Designing a minibinder for a cytochrome c domain-containing protein

A methionine sits on a helix of the target, a cytochrome c domain-containing protein, amid a site that mixes small nonpolar residues with polar and charged ones.

Target sequence: MNTSLLACLSIVLTGLLAQASHAAEAAPPDTLKSGKQVYNEVCMACHDTGVAHAPRFRNKADWAPLIEEGQGILTAHAWVGVRAMPAKGGKPELRLVEFSRAVAYMASQSGGDWEDPDAGMMKKIRHEAEERLEKAIKEAQAMKQELHRLNEEDD

Starting 64-residue binder: SLELYAAMIEVTAEVRKRYRRENGLDPEPPGDDVDLDSPEYQAMRREARRLVAEVIERFERAAR

Predicted complex (target, then binder):
């Protein structure tokens, strides 16, 4: 939108205020939690003992098949939610990068050789998570459309 | 259920905060300063396990 000449004309002063607000909201991510910190704050509640069939921290047998799935896929599916594991590990305010560090940490302590995700791995994680969510949305829409058809048949 | 998992996380967080105070650590994480193999950390793990089991049992009773 390079109609900014028109926008600049109208709201130069208000634009400054809006930009200040956006800058304040865009706090730097240098305070991101480490994977070990996230494990201890959130993940250990289930993963320490293996409640609800959670793969147990430091248990190589539990983690071997998960590590075989690959860091991108495992992280993405866990983030969205898989089987009994809730989305974001049950803590809605976790950022994806922080969650991803926790997955890498747990895997590295449980027989894997995963490191904190770099930019390439984060891109893979986001892509896989989006694909999983898109599939779920399509399935939900199909069920909703079926209900609309059934309701019309009753008319 | 989301309520069960939130309760499990909450009781574990309270045990962890107490562990940090008792060991002279800042009550707010970072968790990077934690020695996972120390006897104090292992004792905290055992207490968290008991409390999580109690939360699960409570939710199971309420569901009947």
């Amino acid at each position: 939108m390079n109609t900014s000449l028109l926008a600049c004309l109208s709201i130069v002063l208000t634009g400054l205020l809006a930009q200040a607000s956006h800058a304040a909201e865009a706090a730097p991510p240098d305070t991101l939690k480490s994977g070990k910190q996230v494990y201890n704050e959130v993940c250990m509640a289930c993963h320490d003992t293996g409640v609800a069939h959670a793969p147990r921290f430091r248990n190589k047998a539990d983690w071997a098949p998960l590590i075989e799935e690959g860091q991108g896929i495992l992280t993405a599916h866990a983030w969205v939610g898989v089987r009994a594991m809730p989305a974001k590990g049950g803590k809605p305010e976790l950022r994806l990068v922080e969650f991803s560090r926790a997955v890498a940490y747990m895997a590295s302590q449980s027989g894997g050789d995963w490191e904190d995700p770099d930019a390439g791995m984060m891109k893979k994680i986001r892509h896989e998570a989006e694909e999983r969510l898109e599939k779920a949305i399509k399935e939900a829409q199909a069920m909703k459309q079926e209900l609309h058809r059934l309701n019309e048949e009753d008319d | 259920s989301l309520e069960l998992y939130a309760a499990m996380i909450e009781v574990t967080a309270e045990v962890r905060k107490r562990y940090r105070r008792e060991n002279g650590l800042d009550p707010e994480p970072p968790g990077d300063d934690v020695d996972l193999d120390s006897p104090e950390y292992q004792a905290m793990r055992r207490e968290a396990r008991r409390l999580v089991a109690e939360v699960i049992e409570r939710f199971e009773r309420a569901a009947r």

That methionine, target Met44, meets both binder helices, while the loop between them runs past target Lys36 and Arg58. Below, target residues are always marked as such, and all others belong to the binder. All structures and effects on binding are computed, and none is measured. Each candidate is built on the best design so far, the incumbent, and compared with it.

What follows from the loop mutations D32E and V34D, where Asp32 hydrogen-bonds to target Ser34 and the Val34 backbone to target Lys36? Predicted affinity increases, and both are kept. Glu32 retains its bond and adds a backbone bond to target Lys36, while Asp34 gains a hydrogen bond to target Asn40. These polar links plausibly outweigh some packing lost by Leu36 and Arg45.

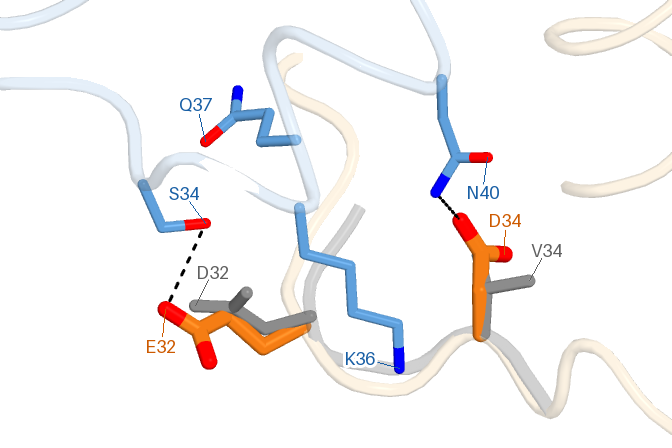
D32E and V34D near target Ser34, Lys36 and Asn40, with old side chains gray, new ones orange and target residues blue. The close-ups each come from a single predicted structure, whose polar contacts are dashed; only those that persist from model to model count as bonds in the text.

In the first helix, Ile9 rests against target Val42 and Gly90, and Thr12 against target Ala45. How do I9D and T12S fare? The calculation strongly disfavors them and finds no reliable bound arrangement. Placing a carboxylate against a nonpolar patch is the likelier problem, though this pair cannot separate the effects.

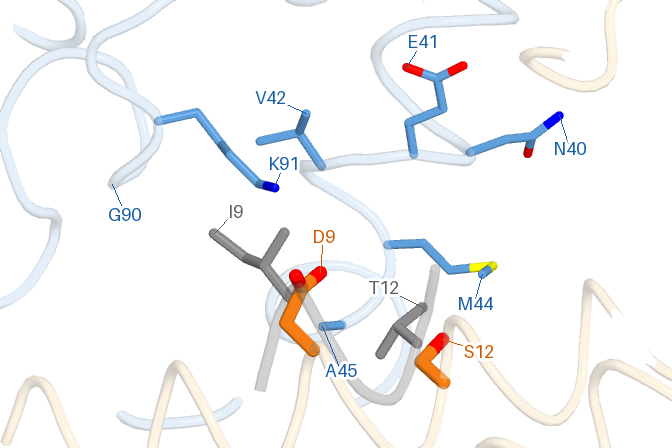
I9D and T12S near target Val42, Ala45 and Gly90.

What about D37L and I56L, given that Asp37 in the loop forms a salt bridge with target Arg58 and Ile56 in the second helix contacts target Val51? Predicted affinity is far lower, and the binder's placement becomes uncertain. Leucine cannot replace the charge pair, and its different branching may also matter at position 56.

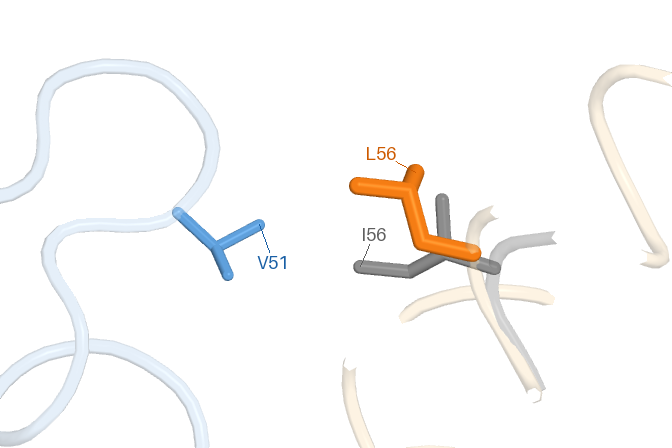
I56L beside target Val51.

On the second helix, Tyr41 hydrogen-bonds to target Asn40, Ala48 grazes target Met44, and Arg45 and Arg49 pair with target Asp48. What do Y41F, R45L, A48I and R49Y do? Predicted affinity decreases sharply, with no dependable complex. Removing the hydroxyl and both positive charges probably leaves polar target groups without partners.

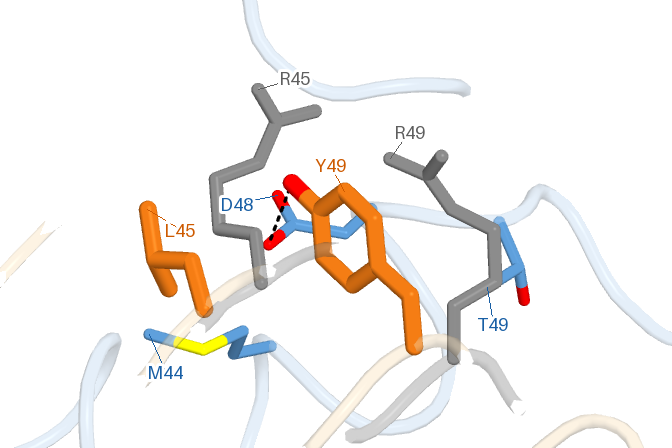
R49Y and R45L near target Asp48 and Thr49.

Glu32 bonds to target Ser34 and, through its backbone, to target Lys36. Does shortening it with E32D matter? The calculation favors this candidate, which becomes the incumbent. Asp32 holds the same bonds, perhaps with less flexibility to lose, and Arg45 regains its packing against target Asp48. Only V34D now differs from the start, so that mutation is favored on its own.

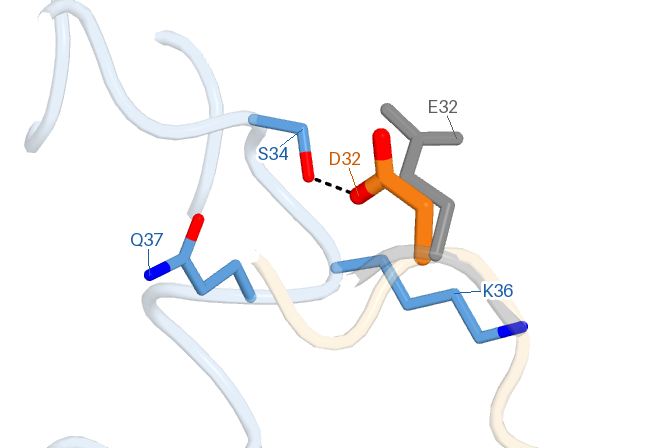
E32D near target Ser34, Lys36 and Gln37.

How does the loop take D33E and L36W, where Asp33 brushes target Lys36 and Leu36 lies against target Phe57 and Arg58? Predicted affinity is much lower. Trp36 keeps those partners, but Glu33 has no lasting contact, the Asp37 salt bridge disappears and Arg45 loses packing. The bulky indole may disturb the geometry around target Arg58.

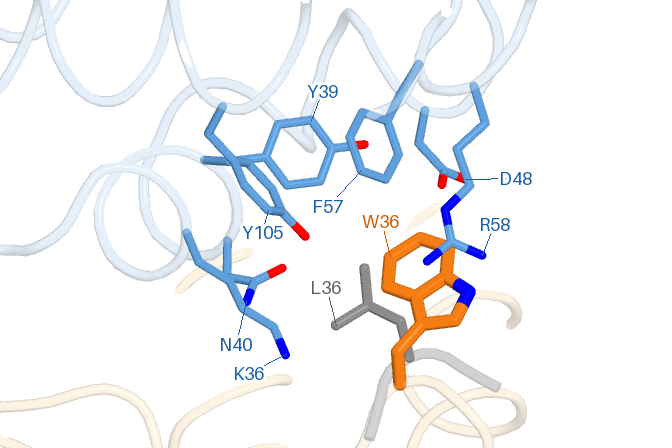
L36W near target Phe57 and Arg58.

Leu2 skims target Pro86, binder Met44 and, faintly, Ala48 meet target Met44, and Arg49 leans on target Thr49. What comes of L2F, M44I, A48K and R49K? The set is heavily disfavored by the calculation and has no trustworthy docking. A branched side chain and a new charge near the target methionine could be responsible, but neither is isolated.

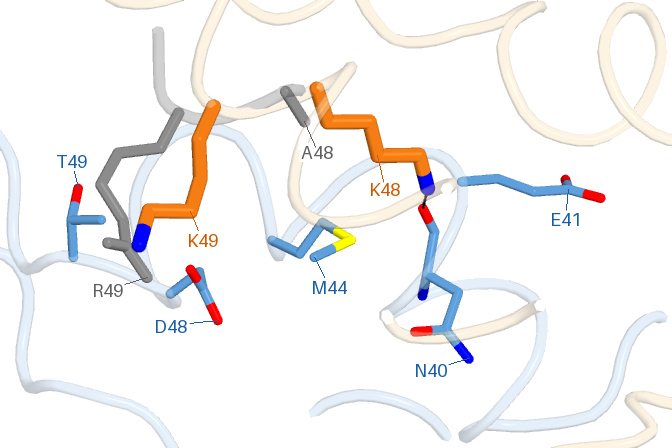
R49K and A48K near target Met44, Asp48 and Thr49.

Tyr5 contacts target Cys46 and Pro86 and bonds to the backbone of target Ala84, while Ala13 just reaches target Glu41. Asp34 bonds to target Lys36 and Asn40, and Asp37 pairs with target Arg58. What happens with Y5S, A13K, D34N and D37R? Predicted affinity decreases greatly, leaving the binding mode unresolved. Likely costs include the missing aromatic ring and an arginine facing another arginine.

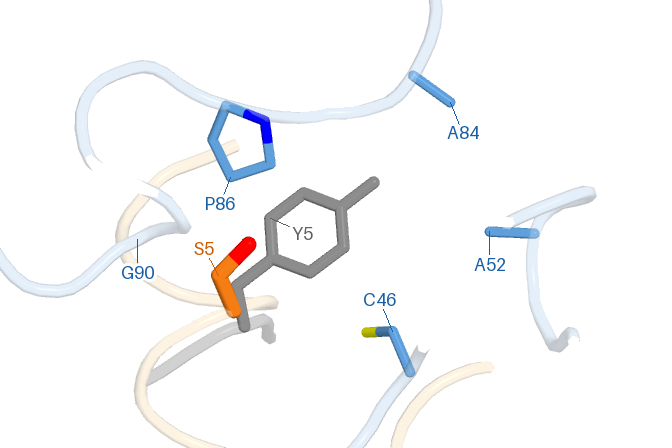
Y5S near target Cys46, Ala84 and Pro86.

Pro30 lightly touches target Gln37, binder Met44 meets target Met44, Val52 grazes target Ala45, and Val55 has no regular partner. How do P30A, M44F, V52I and V55T compare? Predicted affinity is higher, and all four carry forward. Phe44 lies against the target methionine, and the larger Ile52 against target Ala45. Ala30, which has the amide hydrogen that proline lacks, makes a backbone bond to target Gln37. Met8 gains contact with target Ala45 and Val51, while Thr12 loses the former. Fuller packing and the new bond may share the credit.

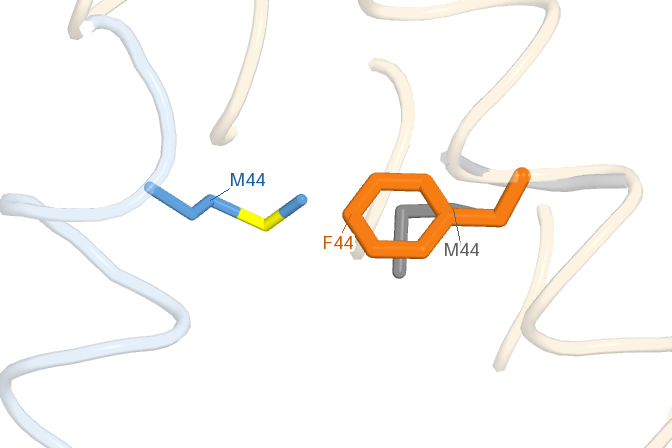
Binder mutation M44F beside target Met44.

What if D32W and D34Y replace the aspartates that engage target Ser34, Lys36, Gln37 and Asn40? The calculation strongly disfavors the pair. Trp32 only rests on target Gln37, and Tyr34 keeps only the backbone bond to target Lys36. This stretch appears to suit short hydrogen-bonding side chains better than large rings.

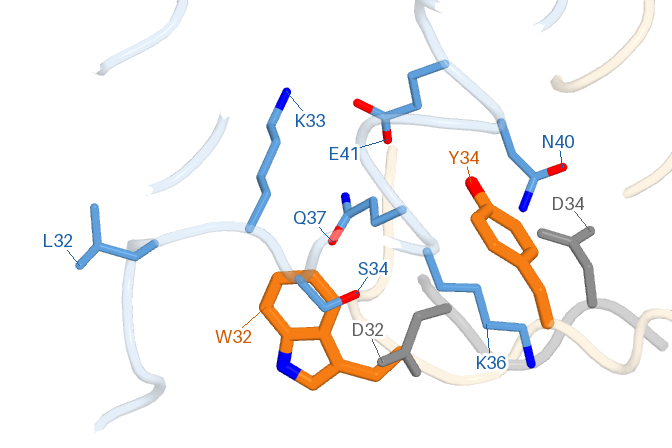
D32W and D34Y near target Ser34, Lys36, Gln37 and Asn40.

In the incumbent, Pro29 of the loop makes no persistent target contact. What does P29D do alone? Predicted affinity is far lower. Asp29 also lacks a partner, and Ala30 and Leu36 even gain packing, so the contacts do not explain the result. Proline's rigidity may help shape the loop.

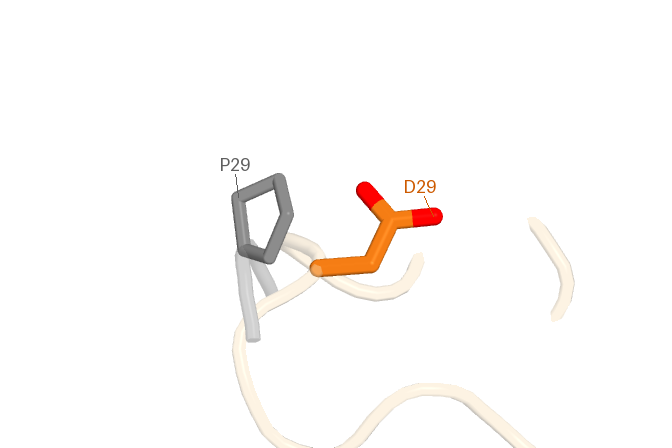
P29D in the binder loop.

Thr12 now touches target Met44, whereas Val15, Asp26 and Arg46 have no stable target partners. What is the effect of T12S, V15Q, D26N and R46E? Predicted affinity increases, making this the incumbent. Ser12 sits against target Ala45, the other three remain unengaged, and Asp34 loses its bond to target Asn40. The contacts offer no clear reason for the gain, but serine's acceptance here points to I9D as the earlier liability.

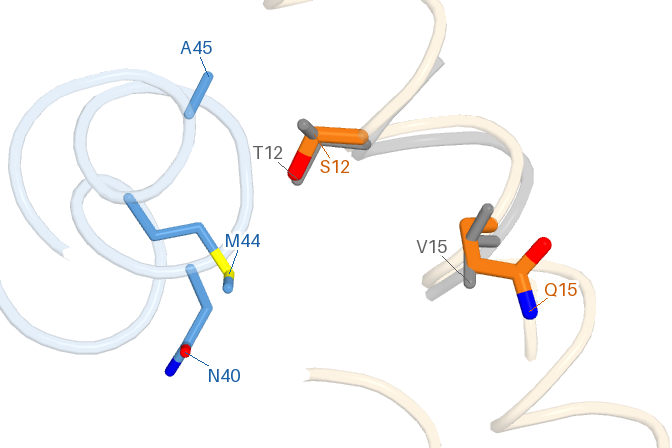
T12S and V15Q with target Asn40, Met44 and Ala45.

How do Q15D, L25K, E28F and I52T fare, when only Ile52 among the old residues has a steady partner, target Ala45? They are strongly disfavored by the calculation, which cannot place the binder reliably. A smaller, polar threonine may weaken the packing, although the other mutations could affect the binder's own shape.

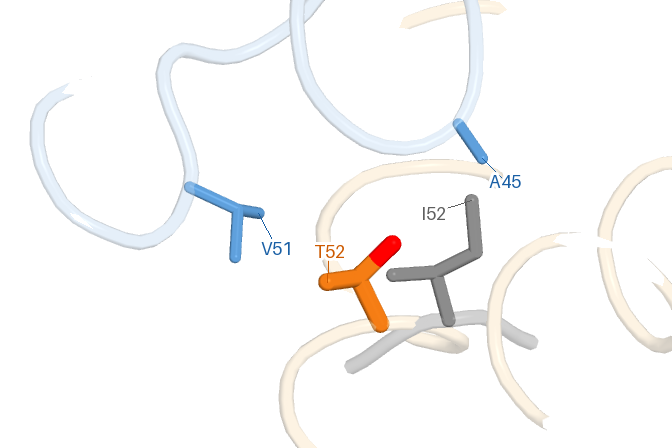
I52T near target Ala45 and Val51.

Leu2, Gly31 and Asp33 brush target Pro86, Gln37 and Lys36 respectively, and Ile56 rests on target Val51. What results from L2Q, G31M, D33G and I56V? Predicted affinity decreases steeply, and no convincing complex emerges. Moving a glycine may change how the loop bends, while valine shortens the reach toward target Val51.

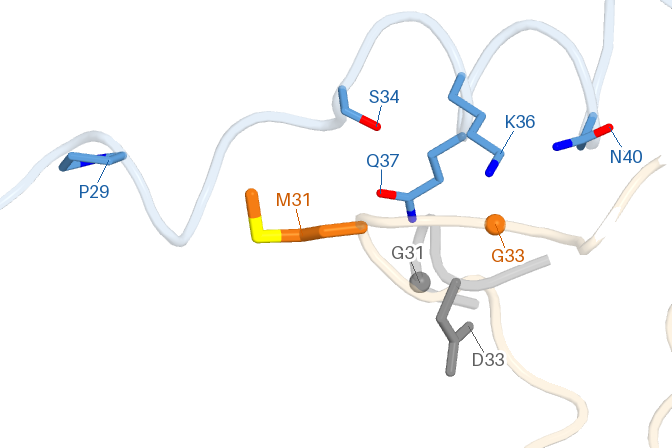
G31M and D33G near target Lys36 and Gln37.

What about I9L and G31N, with Ile9 against target Val42 and Gly90, and Gly31 just touching target Gln37? Predicted affinity is much lower. Both positions keep their contacts, but Asp32 trades its bonds to target Ser34 and Lys36 for one to target Asn40. Losing the neighboring glycine may reshape the loop, though a cost from leucine cannot be excluded.

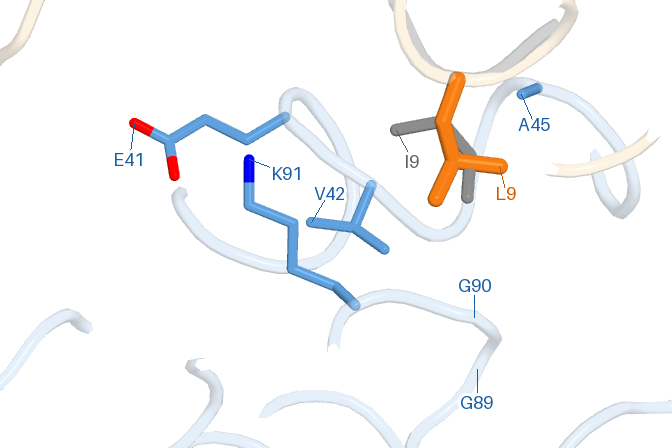
I9L near target Val42 and Gly90.

The Asp34 backbone bonds to target Lys36, Tyr41 bonds to target Asn40, Phe44 contacts target Met44, and Arg45 pairs with target Asp48. Where do D34N, Y41T, F44L and R45M lead? The calculation disfavors them by a wide margin and leaves the docking uncertain. Losing two rings and a salt bridge together probably strips too much from the second helix.

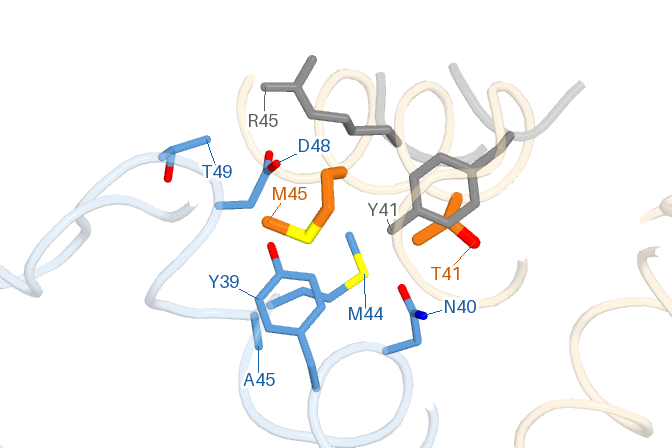
Y41T and R45M, overlaid on the incumbent's pose, near target Asn40, Met44 and Asp48.

Met8 contacts target Val51, Ser12 and Ile52 meet target Ala45, and Ala30 engages target Gln37 and Glu41. How do M8Y, S12F, A30I and I52L compare? Predicted affinity is lower. Tyr8 keeps its partner, Phe12 spans target Met44 and Ala45, and Leu52 shifts to target Thr49. Ile30 lacks the backbone bond, Arg16 loses its salt bridge to target Glu41, and Ile56 leaves target Val51. The added bulk seems to displace useful contacts.

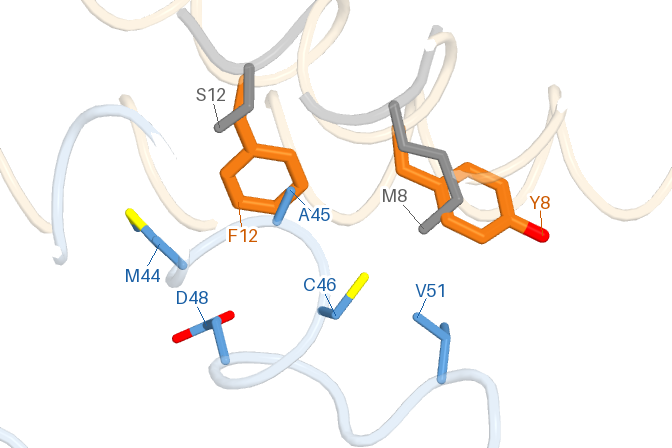
M8Y and S12F near target Met44, Ala45 and Val51.

Phe44 lies against target Met44. What does adding a hydroxyl through F44Y do? Predicted affinity decreases sharply. Tyr44 only grazes target Asn40 and Met44, suggesting that the hydroxyl is too bulky or too costly to bury where the plain ring fits.

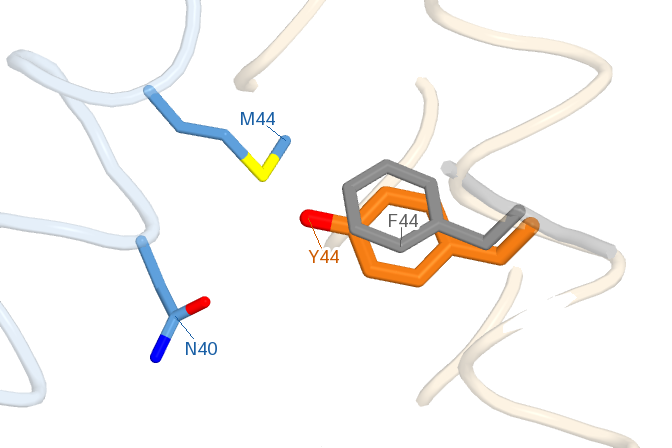
F44Y near target Asn40 and Met44.

The best design overall carries T12S, V15Q, D26N, P30A, V34D, M44F, R46E, V52I and V55T, and its predicted affinity is far higher than that of the start.

Final sequence: SLELYAAMIEVSAEQRKRYRRENGLNPEPAGDDDDLDSPEYQAFREEARRLIAETIERFERAAR

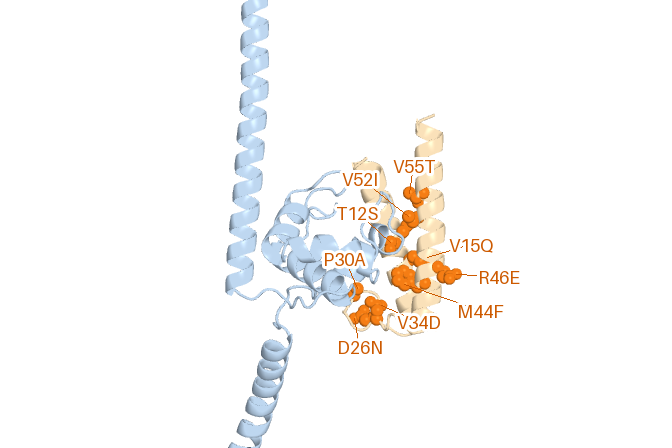
The final complex, with the target pale blue, the binder pale orange and side chains that differ from the start as orange spheres.

Against this target, the predictions favor a largely nonpolar helical face: Phe44 on target Met44, Ile52 and a small residue at position 12 on target Ala45, Ile9 on target Val42 and Gly90, and Met8 and Ile56 on target Val51. Tyr5 and Tyr41 combine ring packing with hydrogen bonds to target Ala84 and Asn40 respectively. Complementary charges surround this face, with Arg16 opposite target Glu41, Asp37 opposite target Arg58, and Arg45 and Arg49 opposite target Asp48.

In the loop, they favor short aspartates at positions 32 and 34 near target Ser34 and Lys36, a backbone at position 30 free to bond with target Gln37, Leu36 against target Phe57, and retention of Pro29 and probably Gly31. They disfavor large rings in the loop, removal or reversal of paired charges, and polar groups at positions 9, 44 and 52. The evidence is most direct at positions 29, 32, 34 and 44, while the other preferences are inferred from grouped mutations or modelled contacts.